# Shaping a minibinder against a KTSC domain-containing protein

The starting design is a helical minibinder of 93 residues, and the prediction finds no reliable way to seat it on its target, a KTSC domain-containing protein from Verrucomicrobiota.

Target sequence, possibly one domain of the protein: MWRFPSIALAAGLLLAAATIQADPATAPEPVSVISHIKRVPVESTALASVGYSKHLHALEIEFRNGAIYRYLEVDPSAHRELMNAKSKARYYDENIRKKYRSVHVRRQSE

Starting binder: SLEEQQFRFFRWLEDVRESDDVEVYKRFHREYMALLTEALTNPEFSPEQKRLIEKLRSMLQSIPPDDIAATKKFIVKLAKTLNDFRKAAEAAQ

Structure prediction before any mutation:
Amino acid sequence: MWRFPSIALAAGLLLAAATIQADPATAPEPVSVISHIKRVPVESTALASVGYSKHLHALEIEFRNGAIYRYLEVDPSAHRELMNAKSKARYYDENIRKKYRSVHVRRQSE
Amino acid sequence: SLEEQQFRFFRWLEDVRESDDVEVYKRFHREYMALLTEALTNPEFSPEQKRLIEKLRSMLQSIPPDDIAATKKFIVKLAKTLNDFRKAAEAAQ
Repeated sequence: MWRFPSIALAAGLLLAAATIQADPATAPEPVSVISHIKRVPVESTALASVGYSKHLHALEIEFRNGAIYRYLEVDPSAHRELMNAKSKARYYDENIRKKYRSVHVRRQSE
Repeated sequence: SLEEQQFRFFRWLEDVRESDDVEVYKRFHREYMALLTEALTNPEFSPEQKRLIEKLRSMLQSIPPDDIAATKKFIVKLAKTLNDFRKAAEAAQ
């Protein structure tokens, strides 16, 4: 059974997307990371780009709201499964989000 | 948290996009046409944000409500456009 979000919720999301980086009291402090992980764009409603470092065993995900998280101690198999998933947002939510420790990463200007 | 609420919204858009039920897409079309139209009257949005809202409304208006494939493509474009909407708000501050 489908439930659509209310108009107020959807309008609130549009406003919140506009202010997420301007309100540090509601966002975790991002940190600079020691090394870069190259990300490629993906077709997903929730995920914007995904990268993986075999050297660091780290998975890095950019979300559509602009937030970037690096997930630690991630096997290459999890990255491969994410990239092959029919729904990358579902795979992330079910298999990555609560399984791995993460760091909120500062957005790089490039 | 705001990030969790935003993720749940995008996650819900993905659930809609996975449906094969045309009535899901007709309801999405009707509700989002109403949402986008109402947003144009909201004084809290900047002129640049209103241009993006108008662009989204024009795109959705051009899609027949029962065109599942076109609506799935619109949902992805909607999600991508939210970054542009955020950047426009930052420029206005």

All structures and outcomes here are computed, and none has been checked by experiment. Each mutant carries one change and is compared with the parent, meaning the best design so far.

## The start of helix 1

Q: Before I order L to E at position 2, is it predicted to hurt binding?

A: No, it is essentially neutral. Unlike the parent, the mutant can be placed on the target, but its E2 only grazes target A16 and A22. The change is not kept.

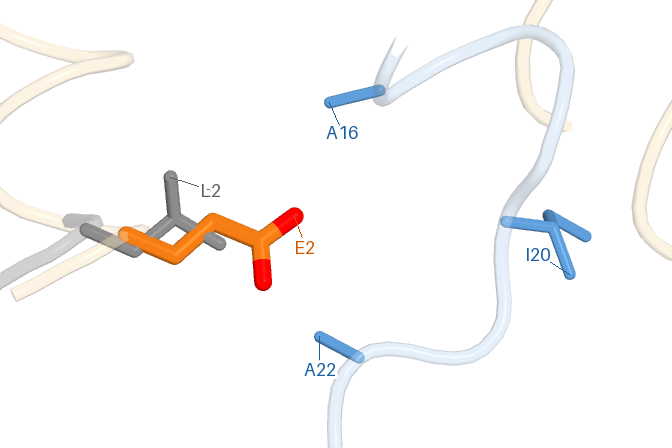
L to E at position 2 near target A16, I20 and A22, with the old side chain gray, the new one orange and target residues blue. Throughout, dashed lines are the polar contacts of just the one model drawn; the text follows the consensus of the predictions, so the two can differ.

Q: Will E to R at position 4 let the binder engage the target more strongly?

A: No, less strongly in the prediction, so E4 stays. The change reverses a charge early in helix 1. Neither parent nor mutant has a dependable placement, so contacts cannot explain the loss.

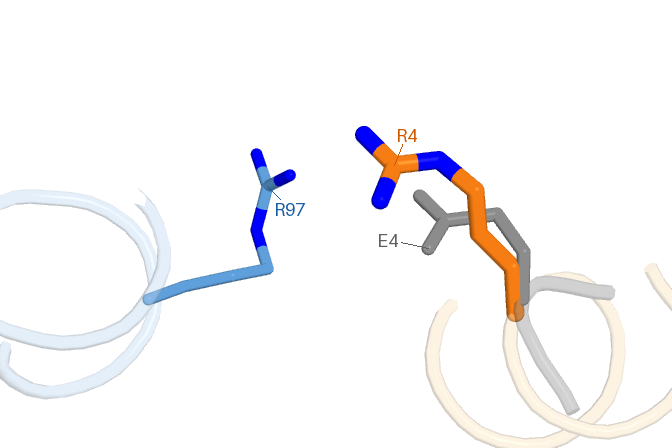
E to R at position 4, with target R97.

Q: Is Q to F at position 6 expected to enhance or reduce affinity?

A: It is expected to reduce it, and Q6 stays. An aromatic ring replaces a polar amide, but where the binder sits remains uncertain, and so does the cause.

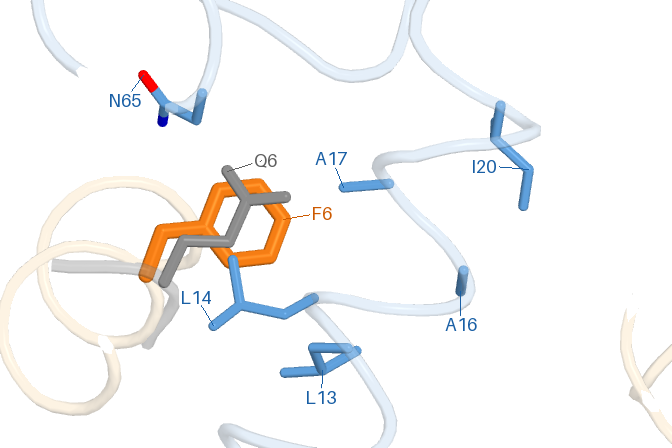
Q to F at position 6, with target L13, L14, A17 and N65.

## Helices 4 and 2

Q: Would K to Y at position 80 hurt binding?

A: No, predicted binding is about the same. The mutant's Y80 rests against target R64, as aromatic rings often do with arginine. That brings no clear advantage over the unsettled parent, which keeps K80.

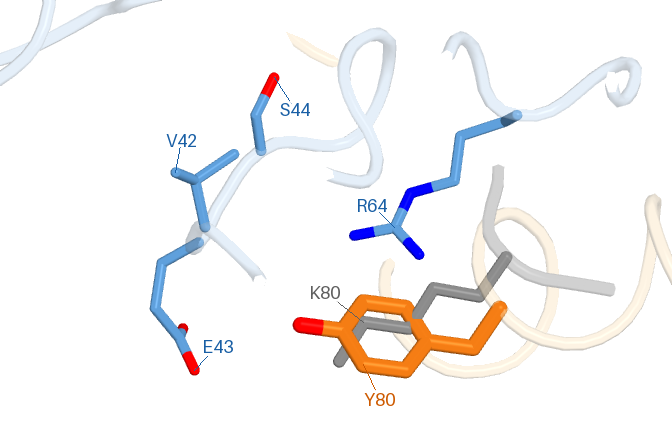
K to Y at position 80, with target E43, S44 and R64.

Q: Will Y to Q at position 32 give a stronger hold on the target?

A: Yes, the predicted hold is stronger, and this mutant becomes the parent. The binder now has a defined placement, yet its Q32, in helix 2, makes no lasting contact with the target. The benefit may be indirect, as contacts at this position do not explain it.

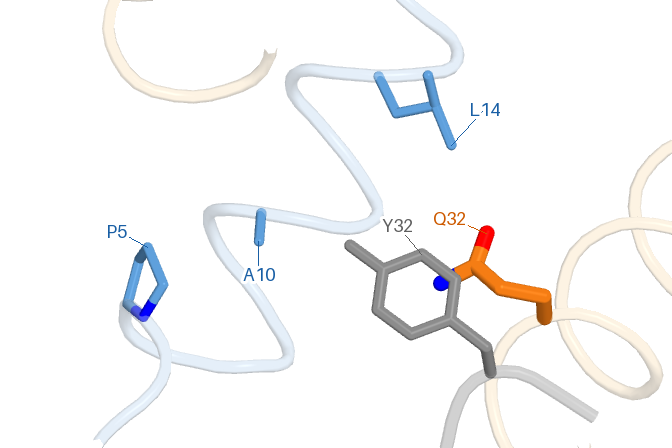
Y to Q at position 32, with target P5, A10 and L14.

## Helix 1 and the loop beyond it

Q: Should E to K at position 14 raise or lower affinity?

A: It is expected to lower it greatly. The parent's E14 hydrogen-bonds to target T45 and lies against T45, S87 and A89, whereas the mutant has no reliable placement. A longer, positive side chain probably suits this hydroxyl-bearing patch poorly. E14 stays.

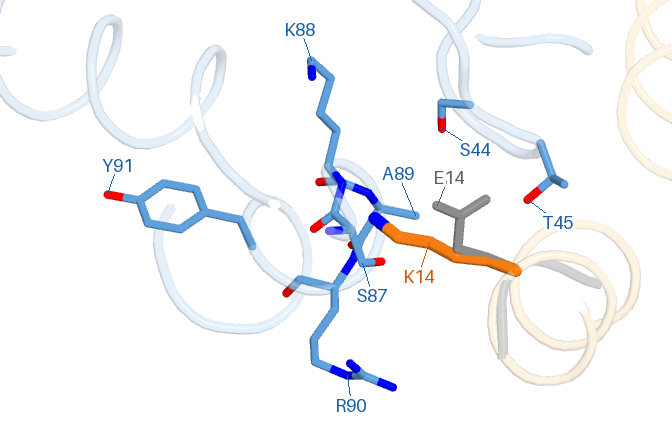
E to K at position 14, laid onto the parent's pose, with target T45, S87, A89 and R90.

Q: Before I order D to E at position 20, does it harm predicted binding?

A: No, it makes little difference. This binder loop residue stays acidic and has no persistent target contact at either length. The binder shifts on the target without clear gain, so D20 is retained.

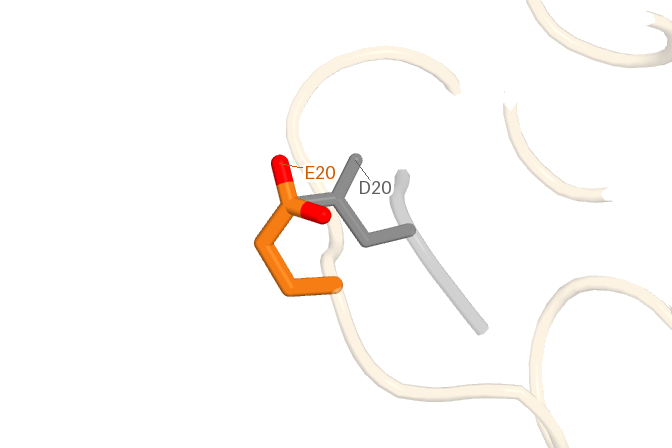
D to E at position 20, with no target residue close enough to draw.

Q: Will L to P at position 13 make the binder engage more strongly?

A: No, it is predicted to engage far less strongly. Binder L13 sits against target T45, while the proline mutant finds no settled position. Proline lacks the backbone hydrogen that a helix needs, so it probably distorts helix 1 as well as removing the leucine's packing. The parent stands.

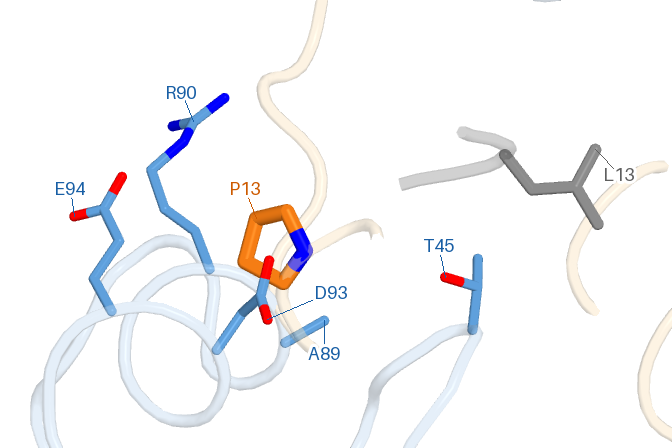
L to P at position 13, laid onto the parent's pose, with target T45, A89 and R90.

Q: Is F to L at position 7 expected to be affinity-enhancing or affinity-reducing?

A: It is expected to be sharply reducing. The parent's F7 nestles among target A46, F63, Y92 and D93, but with leucine the binder cannot be placed reliably. Hydrophobicity alone seems insufficient beside these target rings, which may need a broad, flat partner. F7 stays.

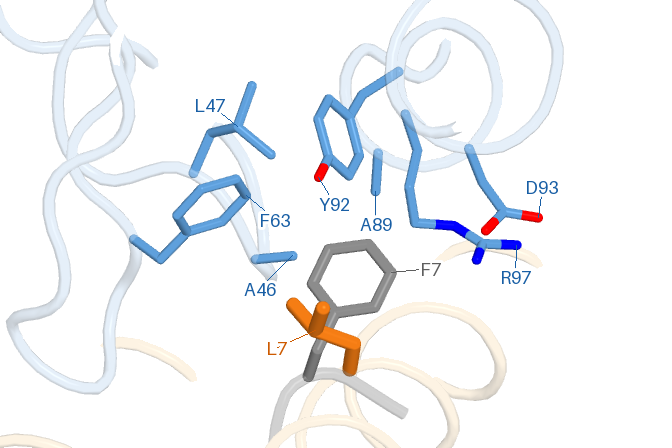
F to L at position 7, with target A46, F63, Y92 and D93.

Q: Does L to Q at position 2 cost any binding?

A: No, it is predicted to be about neutral. Binder L2 brushes target L13, and Q2 instead brushes target Q21 and A22. Elsewhere, binder K80 comes close to target R64, another positive charge. Such light contact at the helix tip seems to matter little, and the change is dropped.

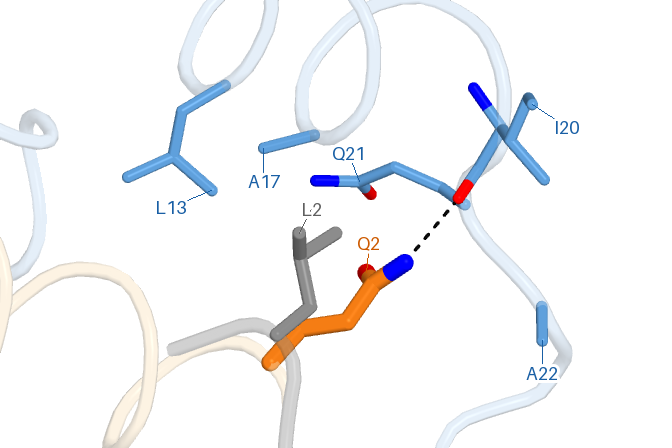
L to Q at position 2, with target L13, Q21 and A22.

Q: Will E to D at position 14 strengthen the interaction?

A: No, the computed interaction is weaker, so E14 remains. The parent's hydrogen bond to target T45 and packing against S87 and A89 give way to an uncertain placement. Aspartate keeps the charge but is one carbon shorter, which suggests that reach matters. The loss is milder than with lysine.

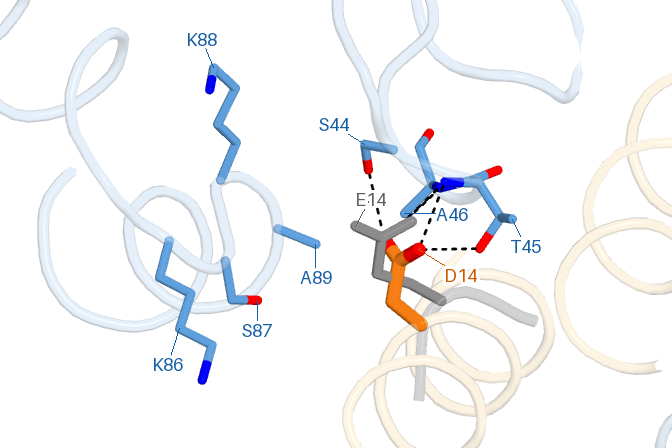
E to D at position 14, with target T45, S87 and A89.

## The contact faces of helices 4 and 1

Q: Is N to Q at position 83 expected to enhance or reduce affinity?

A: It is expected to enhance it, and Q83 joins Q32 in the parent. Both the old and new amides lie against target R64. The differences appear around target N65, which loses a hydrogen bond to binder Q6 but gains a backbone hydrogen bond with binder E3 and packing from binder F10. The longer side chain on helix 4 may help helix 1 settle.

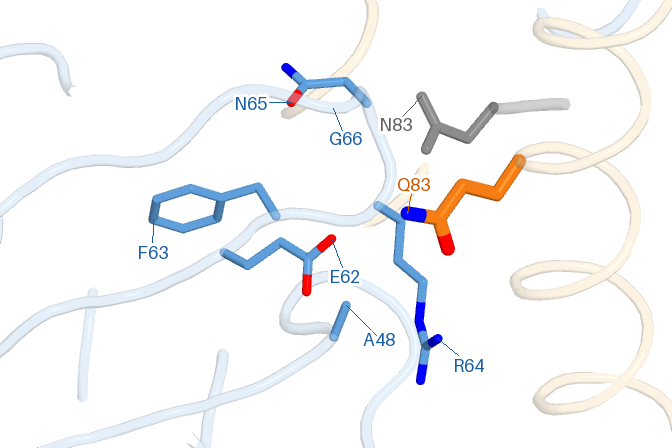
N to Q at position 83, with target E62, R64 and N65.

Q: Before I order L to Q at position 2 in this new parent, does it hurt binding?

A: No, the prediction is essentially unchanged. Either side chain rests on target L15. Binder F85 gains contact with target A17, while binder E18 loses a hydrogen bond to target S87. Position 2 appears tolerant of polar and nonpolar residues alike, and L2 stays.

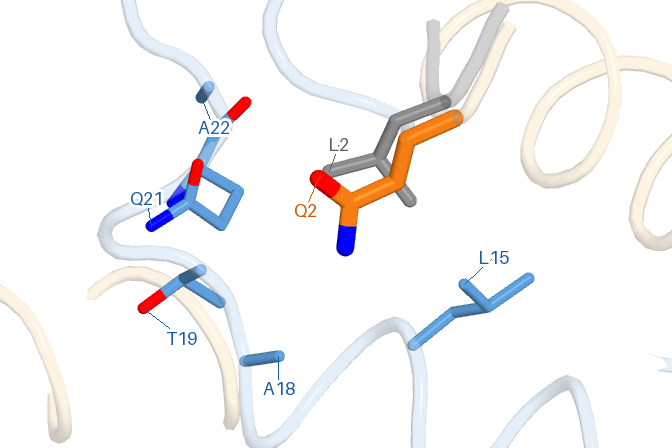
L to Q at position 2, with target L15, A18 and Q21.

Q: Will F to A at position 7 let the binder hold on more strongly?

A: No, far less strongly in the model. The parent's ring meets target A46, F63 and Y92, and the mutant has no dependable placement. A methyl group presumably leaves that space unfilled, supporting the idea that an aromatic ring is needed. The change is discarded.

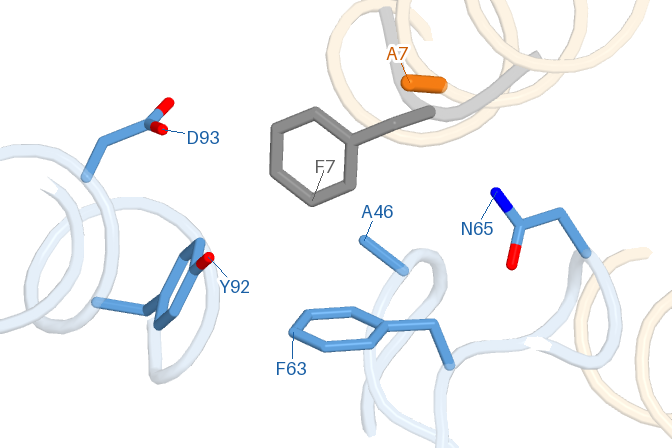
F to A at position 7, laid onto the parent's pose, with target A46, F63 and Y92.

Q: Should E to Q at position 14 increase or decrease affinity?

A: A large decrease is expected, and E14 is kept. In this parent it hydrogen-bonds to target T45 and S87 and touches A89, while the mutant's position is unresolved. Glutamine has similar reach but no charge, so the carboxylate, a stronger hydrogen-bond acceptor, appears important.

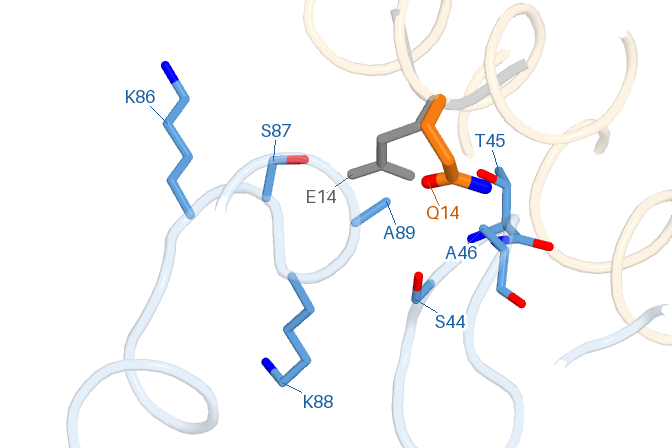
E to Q at position 14, laid onto the parent's pose, with target T45, S87 and A89.

Q: Would R to L at position 86 hurt binding?

A: No, it is predicted to help, and L86 is carried forward. Binder R86 hydrogen-bonds to the backbone of target N65 but sits near the positive target R107. Leucine only skims target R64 and N65, so relief of repulsion may outweigh the lost bond. Binder Q93 also gains contact with target Q21, and binder E18 loses its hydrogen bond to target S87.

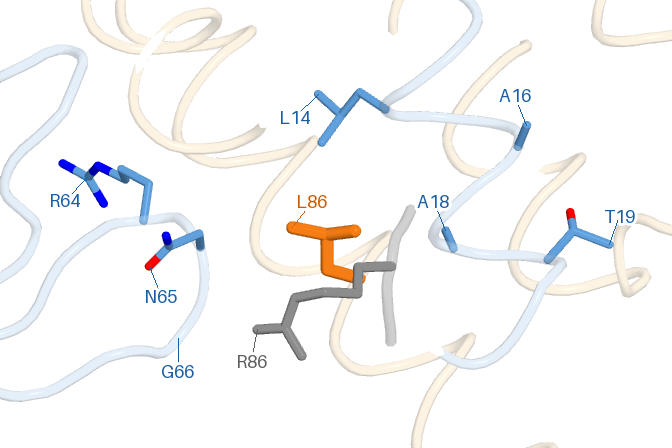
R to L at position 86, with target R64, N65 and G66.

Q: With binder L86 in place, will E to Q at position 14 strengthen engagement?

A: No, predicted engagement is again far weaker. The parent's E14 hydrogen-bonds to target S87 and fits against T45, S87 and A89, and the mutant loses its defined placement. The preference for glutamate holds in both backgrounds, so E14 stays.

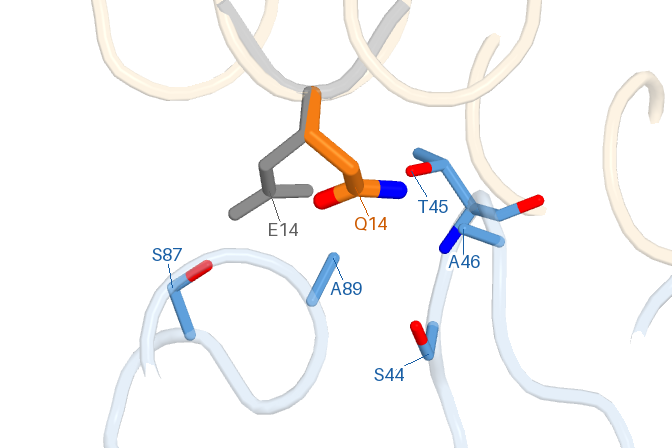
E to Q at position 14, laid onto the parent's pose, with target S44, T45, A46, S87 and A89.

Q: Is F to Y at position 7 expected to enhance or reduce affinity?

A: It is expected to enhance it, and this mutant becomes the parent. Binder F7 lies against target F63 and Y92. Y7 keeps both contacts, adds target A46 and hydrogen-bonds to target D93. Tyrosine probably succeeds by preserving the ring that leucine and alanine lack while offering a hydroxyl to the neighboring carboxylate.

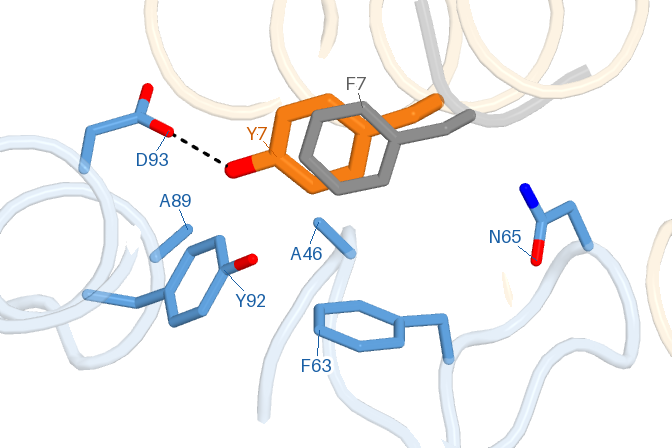
F to Y at position 7, with target A46, F63, Y92 and D93.

Q: Before I order V to R at position 76, does it hurt binding?

A: Yes, predicted binding suffers badly, and V76 stays. The valine sits against target E43, which arginine hardly reaches despite its opposite charge. Binder Y7 loses contact with target A46, and binder Q83 loses a hydrogen bond to target E62. Binder L2 and Q5 gain packing with target A16 and L9, respectively, and binder E14 gains a hydrogen bond to the backbone of target T45, but these do not compensate. The long side chain may disturb how helix 4 sits.

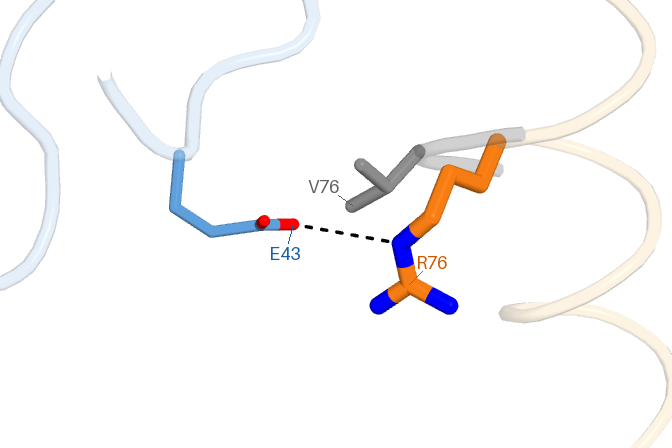
V to R at position 76, with target E43.

## The whole interface

The best design combines Y to Q at position 32, N to Q at position 83, R to L at position 86 and F to Y at position 7. It is predicted to bind far better than the starting design, with a confidently modelled interface.

Final binder: SLEEQQYRFFRWLEDVRESDDVEVYKRFHREQMALLTEALTNPEFSPEQKRLIEKLRSMLQSIPPDDIAATKKFIVKLAKTLQDFLKAAEAAQ

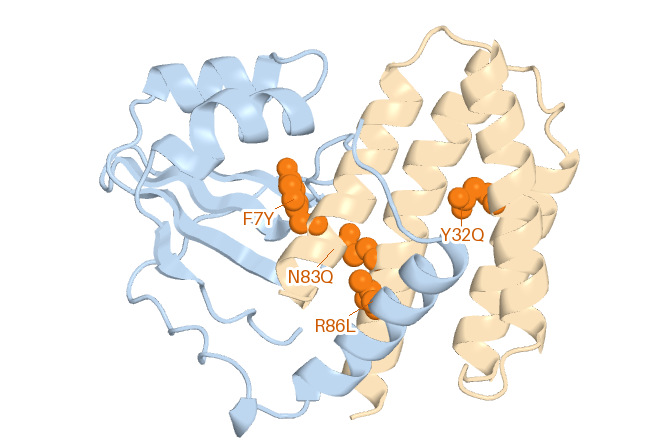
The final complex, with the target pale blue, the binder pale orange and side chains that differ from the start as orange spheres.

## What this target wants from a binder

The predictions favor an interface carried mainly by helices 1 and 4. On helix 1, position 7 needs an aromatic ring against target A46, F63 and Y92, preferably tyrosine, which also bonds to target D93. Position 14 favors glutamate, apparently for both its charge and its reach toward target T45 and S87. Around them, binder E3, F10 and L13 meet the target surface formed by T45, N65 and Y69. Binder R11 and E18 form modelled salt bridges with target D93 and R90, respectively, though no mutant tests these.

On helix 4, the predictions favor compact valine at position 76 beside target E43, glutamine at 83 bonding to target E62 and R64, and uncharged leucine at 86 against target N65. Binder K80 pairs with target E43, and binder E90 with target R107. Glutamine is also preferred to tyrosine at position 32, for no evident contact reason.

The changes tried at binder positions 2, 20 and 80 make little predicted difference. The predictions argue against losing the ring at 7, putting proline at 13, shortening, neutralizing or reversing the acid at 14, using phenylalanine at 6, and placing arginine at 4, 76 or 86.